# Mutating a minibinder against an HPr family phosphocarrier protein

Target, an HPr family phosphocarrier protein from Planctomycetota: MWAGEGTLDEPVCQTTVQIRSQNGLHLRPAMQFVDLANQYDCEITIGNEKRRGDAKSIMHVIGLAAAAGTRLEITAKGPRAEEAVEVLRAFMERQTFDEEPSEDKK

Starting binder, 66 residues: SSSSLSISDLLKLVRKDPEKAKKKFKKELRQLAKSGEGGFTEEEAEEIFKENWENLKEEAEEELKN

Predicted structure:
Amino acid sequence: MWAGEGTLDEPVCQTTVQIRSQNGLHLRPAMQFVDLANQYDCEITIGNEKRRGDAKSIMHVIGLAAAAGTRLEITAKGPRAEEAVEVLRAFMERQTFDEEPSEDKK
Amino acid sequence: SSSSLSISDLLKLVRKDPEKAKKKFKKELRQLAKSGEGGFTEEEAEEIFKENWENLKEEAEEELKN
């Protein structure tokens, strides 16, 4: 029950992320992102001023065409919105999407 | 409002009929551009298709190896 004390509406949580992967948000990490987003029942959108779409739609996510360094906003509304945003934020800021986290080189 | 095409269904189609999958993938992106939902133009939709089509084929093949 973390919709805030003064609201009777669904929980809403929002964060900004920056793509860190050198290859950006290409098909494979986009698929992984969509799979994560679909684990939550809340509404989730992702995008920026240029492009915005449904985080649960592979077509919308690859349509973002986000390169390394691109900043995106993730908004979740509904059940477990705070958890969903944090999980997706952590995924989007990984150094590499398809491998276990590697230690950074200098 | 959004497309109902799932990535699983698209990957299955790529394996069965790559030319049909290619047309459907391209069509879905173009439809998003026309609707304005994706925030990209039809020209940008073509570029997104080109950048992702080869990766989609690779993903379909990798699932076959497993």

All structures and outcomes here are computed, and none comes from an experiment.

The site is largely helical. Binder helix 2 lies against target M59, H60 and I62, and F40 in the following loop covers target G63. Helix 3 runs from target R51 past I62 to L27, R28 and M31, making salt bridges with both arginines. I7, on binder helix 1, meets target M31 and I58. Each mutant is built on and compared with the template, the best design so far.

## 1. F25Y

F25Y is predicted to impair binding severely. In the template, this helix 2 phenylalanine rests against target M59 and I62, but the mutant cannot be placed reliably on the target. The added hydroxyl may be hard to accommodate against these nonpolar side chains.

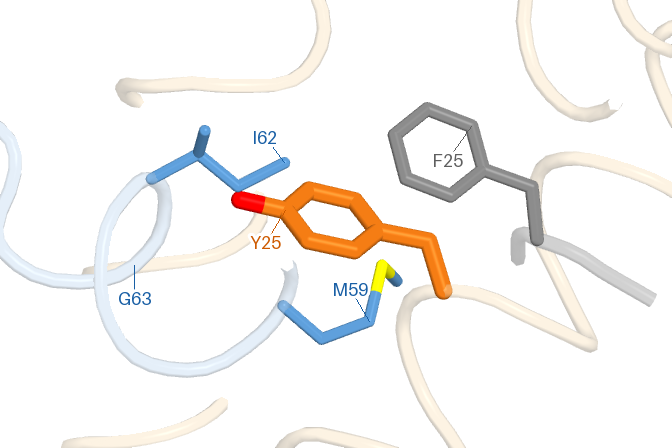
F25Y beside target M59, I62 and G63, with the old side chain gray, the new one orange and target residues blue. The close-ups each come from a single predicted structure, whose polar contacts are dashed; some don't hold up in repeat predictions, and the text doesn't count them.

## 2. G38V

With G38V, predicted affinity is higher. The loop glycine only grazes target R51 and R52, whereas valine leans on H60 and forms a backbone hydrogen bond with R52, in a target strand. Its branched side chain probably adds buried surface while favoring an extended backbone suited to that pairing. This mutant becomes the template.

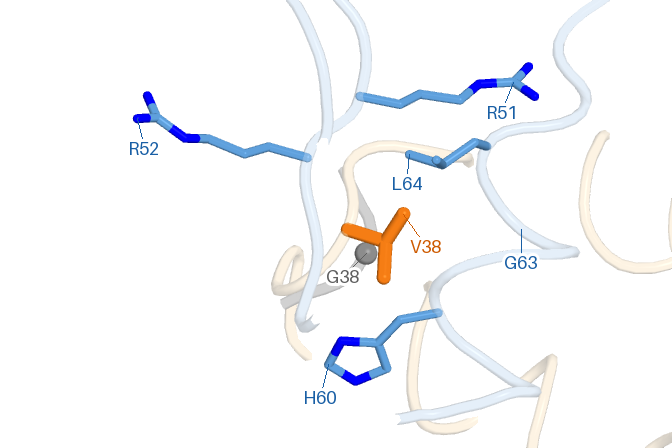
G38V with target R51, R52, H60, G63 and L64.

## 3. V38P

V38P comes out far behind in the prediction. The loop residue loses both target R52 and H60, and the binder shifts, separating F25 from target I62, L32 from M59 and E44 from R51. Proline has no backbone NH and restricts the chain's shape, either of which could undo the pairing. V38 stays.

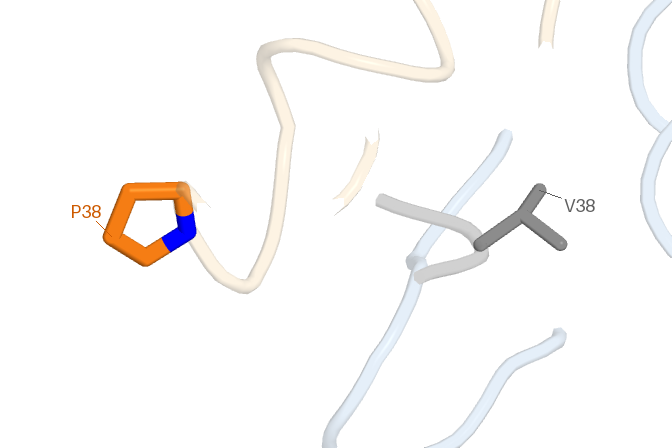
V38P, with the old binder overlaid on the new pose.

## 4. L5H, F25L, L56S

The calculation strongly disfavors L5H, F25L and L56S together. Binder position 5 lets go of target M59, position 25 leaves M59 and I62, and serine in helix 3 hardly reaches the L27 that leucine lay against. Binder I48 and N52 also lose target I62. New contacts with target H60, A65 and H26 apparently cannot offset the lost hydrophobic packing, though the blame cannot be divided among the mutations.

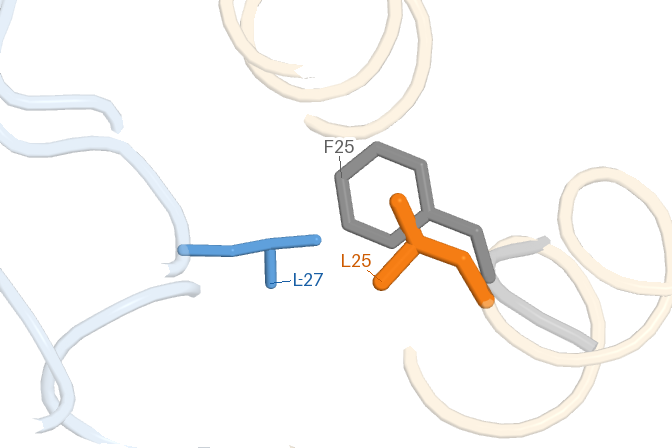
F25L and target L27, with the old binder overlaid on the new pose.

## 5. F40A, E59R

Carrying F40A and E59R, the binder is much less likely to bind, by the model. The loop's phenylalanine ring covered target R51 and G63, while alanine only brushes G63. In helix 3, arginine keeps contact with target M31 but gives up the salt bridge to R28, whose positive charge it now shares. Either loss could account for the result.

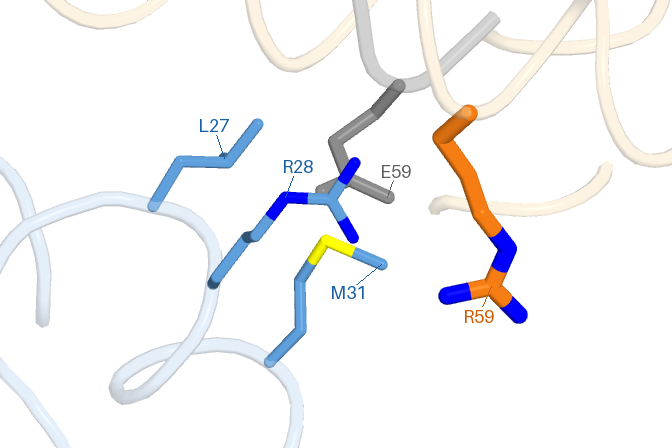
E59R with target L27, R28 and M31.

## 6. L32Q, E37Q, V38A

Predicted affinity is much lower for L32Q with E37Q and V38A. Q32, in helix 2, still meets target M59 and now hydrogen-bonds to H60. In the loop, Q37 draws back from H60, and A38 keeps H60 but loses the backbone bond to R52. A loosened loop is a plausible cause, although no mutation is tested alone.

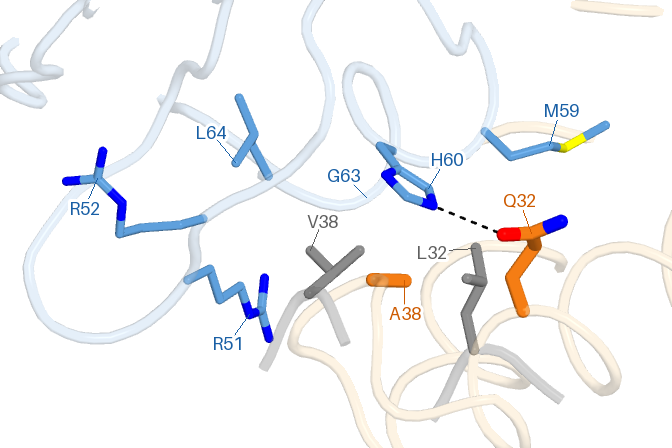
V38A and L32Q with target R51, R52, M59, H60, G63 and L64.

## 7. L32I, N55P

The pair L32I and N55P is predicted to improve binding. Isoleucine keeps target M59 but here drops H60, and proline in helix 3 touches target L27 as asparagine did. Meanwhile binder E37 gains a hydrogen bond to target H60, and V38 reaches R51. The benefit may come from a better seated loop or a less polar neighbor for L27. Both mutations enter the template.

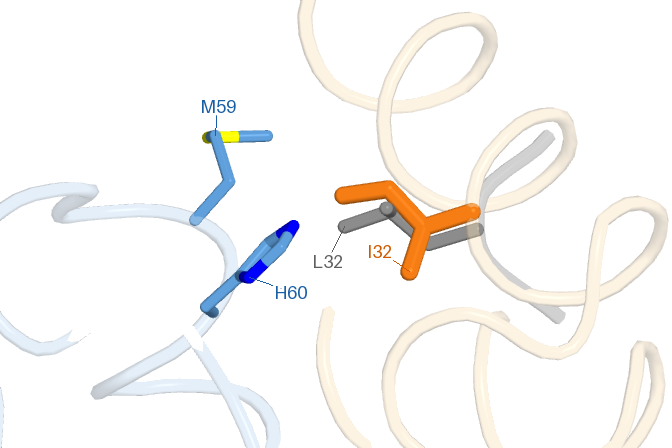
L32I with target M59 and H60.

## 8. L5G

L5G is disfavored by the calculation. In this template the leucine, near the binder's N-terminus, has only a glancing contact with target I58, and glycine makes no lasting contact. So small a loss explains little, though added flexibility ahead of helix 1 may contribute. L5 is retained.

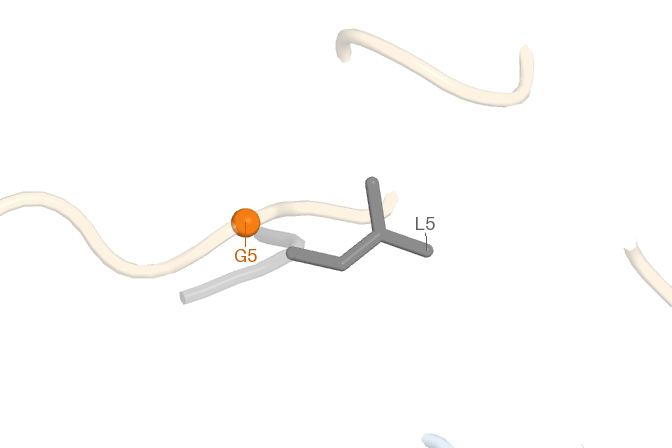
L5G, with no target residue near enough to draw.

## 9. K16E, K20A, N66Q

K16E, K20A and N66Q leave predicted affinity essentially unchanged. These positions lie in helix 1, helix 2 and the binder's C-terminus, and none engages the target consistently before or after. That probably explains why removing positive charge here matters so little. The template stands.

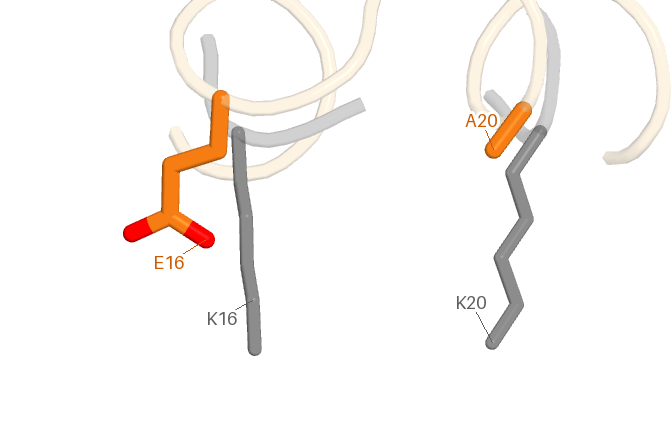
K16E and K20A, with no target residue near enough to draw.

## 10. I7M, L29V, V38N

Combining I7M, L29V and V38N makes the design far less likely to bind, by the model. No dependable pose emerges. In the template, I7 contacts target M31 and I58, L29 contacts M59, and V38 sits against R51 and H60 while pairing with R52. Losing valine is a reasonable suspect given mutants 3 and 6, but its effect is not isolated.

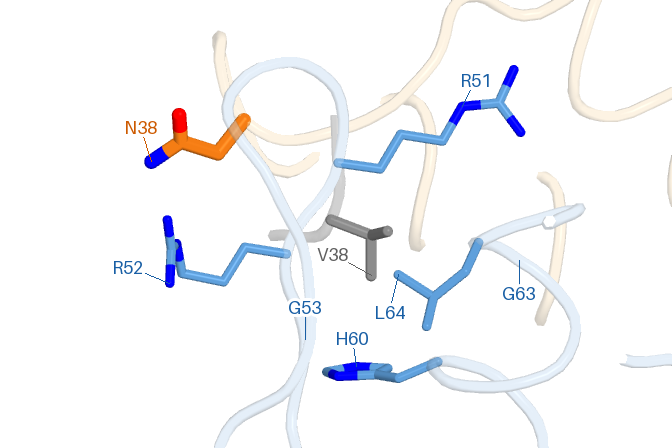
V38N overlaid on the template's pose, with target R51, R52, G53, H60, G63 and L64.

## 11. S3P, I7L

The mutant with S3P and I7L comes out level in the prediction. Position 3, in the binder's N-terminal loop, stays clear of the target. Leucine takes over isoleucine's contacts with target M31 and I58, suggesting that this patch accepts either shape. Neither mutation is kept.

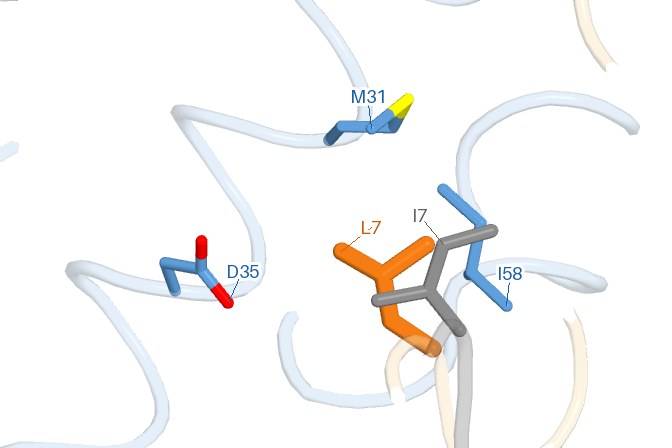
I7L with target M31, D35 and I58.

## 12. L29V, E62Y

The calculation has no real preference for or against L29V with E62Y. The shorter valine still reaches target M59 from helix 2. Tyrosine, late in helix 3, exchanges a salt bridge with target R28 for a faint contact, and binder V38 loses R51. That bridge seems dispensable, perhaps because binder E59 can also serve R28. The template is unchanged.

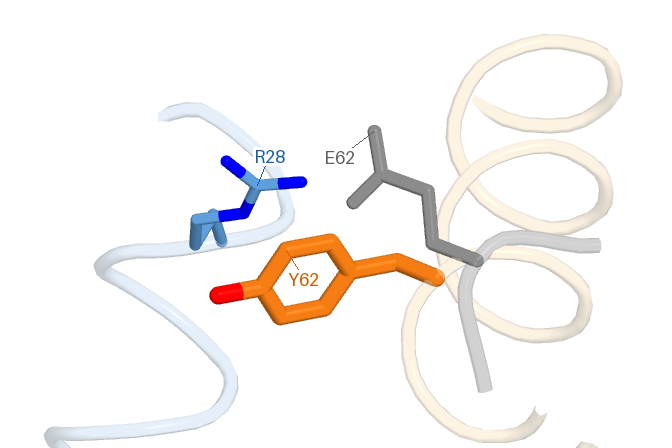
E62Y with target R28.

## 13. I7N, D9E, K16E

I7N, D9E and K16E together come out ahead in the prediction. Asparagine gives up target I58 but stays against M31, hydrogen-bonding to its backbone and to D35. Binder L11 now meets target M31 too, and E59 lies closer along R28. E9 and E16, also in helix 1, have no persistent target partner. The new polar contacts are the likeliest explanation, although I7N is not tested alone. All three carry forward.

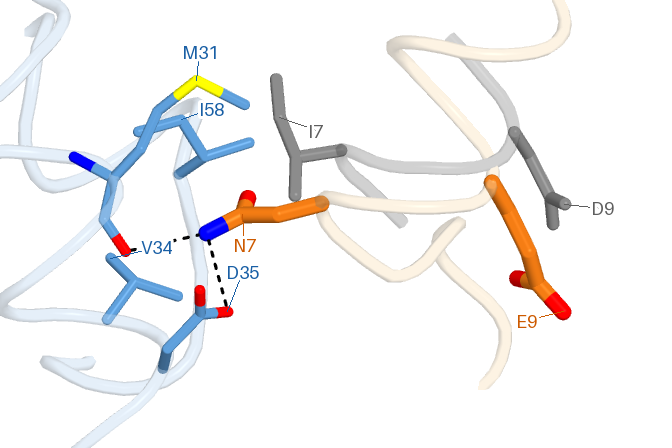
I7N and D9E with target M31, V34, D35 and I58.

## 14. I48Y

I48Y sharply lowers predicted affinity. Isoleucine in helix 3 fits against target I62 and G63, whereas tyrosine hydrogen-bonds to the I62 backbone and lies against A65. Further along, binder N52 loses target I62 and P55 loses L27, while E59 picks up H26 and the L27 backbone. The large ring appears to displace the helix, at a cost the new hydrogen bonds do not repay. I48 remains.

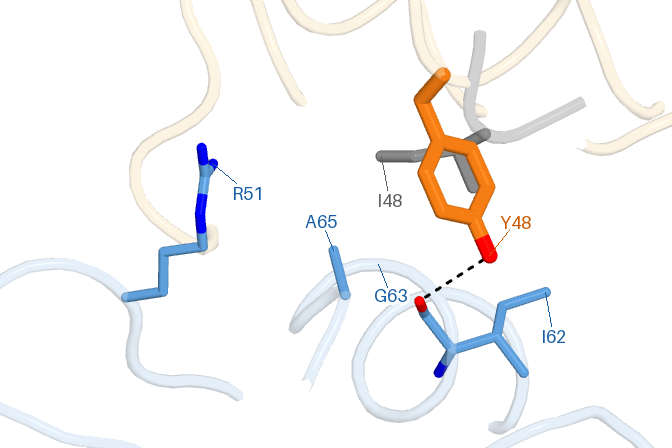
I48Y with target R51, I62, G63 and A65.

## 15. E44K, P55E

E44K plus P55E is predicted to impair binding greatly. Both lie in helix 3. Lysine breaks the salt bridge with target R51 and settles by A66. E55 keeps target L27 and adds hydrogen bonds to H26 and the R28 backbone, but binder V38 loses its R52 pairing and I48 leaves G63. Charge reversal near target R51 may unseat this end of the interface, though P55E could share the blame. Both are discarded.

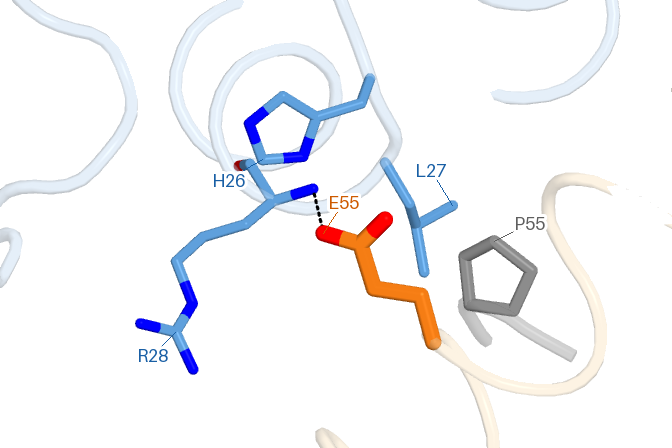
P55E with target H26, L27 and R28.

## 16. F25V, N52Y, L56M

With F25V, N52Y and L56M, the design is about as likely to bind as the template, by the model. V25 keeps target M59 but loses I62, and M56 keeps L27 but loses M31. Y52, in helix 3, spreads across target H26, L27 and I62 and hydrogen-bonds to the L25 backbone. Its reach may compensate for those losses, so F25 is replaceable in at least this setting. The mutations are not adopted.

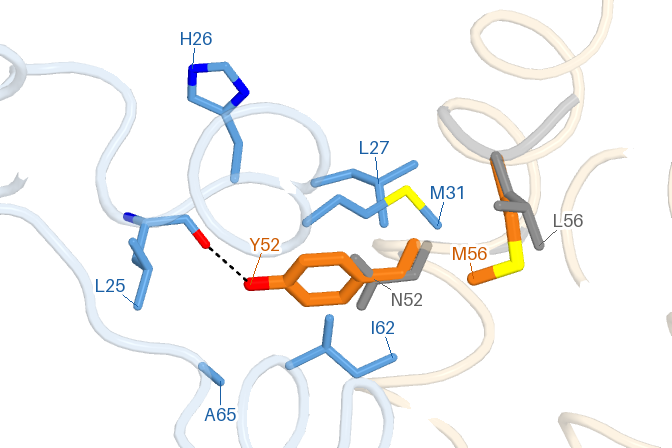
N52Y and L56M with target L25, H26, L27, M31, I62 and A65.

## 17. I48N, E62I

Predicted affinity hardly moves with I48N and E62I. N48 loses target G63 but stays against I62 and hydrogen-bonds to its backbone. Tyrosine bonded there too, which suggests that bulk, more than polarity, was its problem. Binder E62 sits near the like-charged target D104 in this template, and isoleucine removes that proximity while only skimming R28. The two effects could be small or could cancel, and the template is retained.

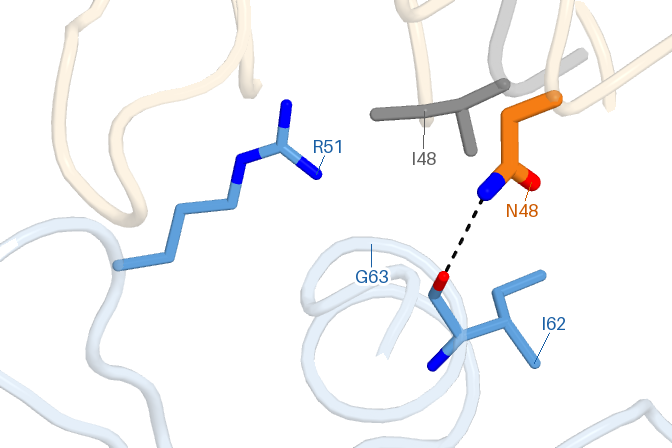
I48N with target R51, I62 and G63.

## The resulting design

The best design is mutant 13, which carries I7N, D9E, K16E, L32I, G38V and N55P. Its predicted affinity is far higher than that of the starting binder, and its interface is modelled with confidence.

Final sequence: SSSSLSNSELLKLVREDPEKAKKKFKKELRQIAKSGEVGFTEEEAEEIFKENWEPLKEEAEEELKN

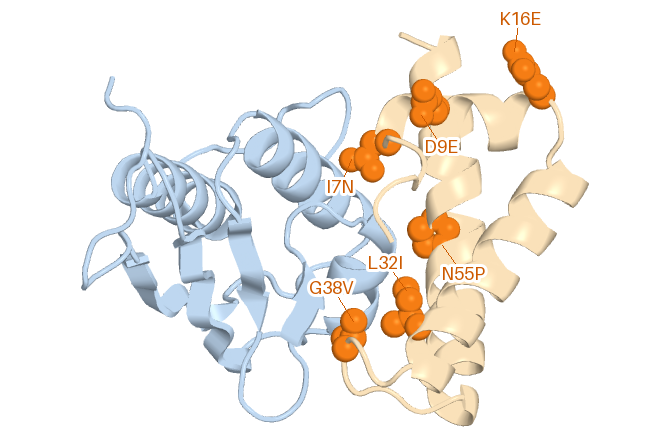
The final complex, with the target pale blue, the binder pale orange and side chains that differ from the start as orange spheres.

## What this target wants

The predictions favor hydrophobic cover for target M59 and I62, supplied by binder F25, L29, I32 and I48, and for target L27 and M31, supplied by P55, L56 and L11. They favor valine at binder position 38, resting on target H60 and pairing its backbone with R52. The best design also has N7 hydrogen-bonding to target M31 and D35, the F40 ring over G63, and acidic E44 and E59 facing R51 and R28. Support for most of these choices comes from combined mutations, so their individual weights are uncertain.

The calculation disfavors tyrosine at binder positions 25 and 48, proline or glycine at 38, and glycine at 5. Combinations that put positive charge opposite the target's arginines also fare poorly, while position 62 and the noncontacting positions tried appear tolerant. Extra hydrogen bonds accompany a predicted gain when the surrounding interface holds, but do not rescue designs that lose the loop pairing or the seating of helix 3.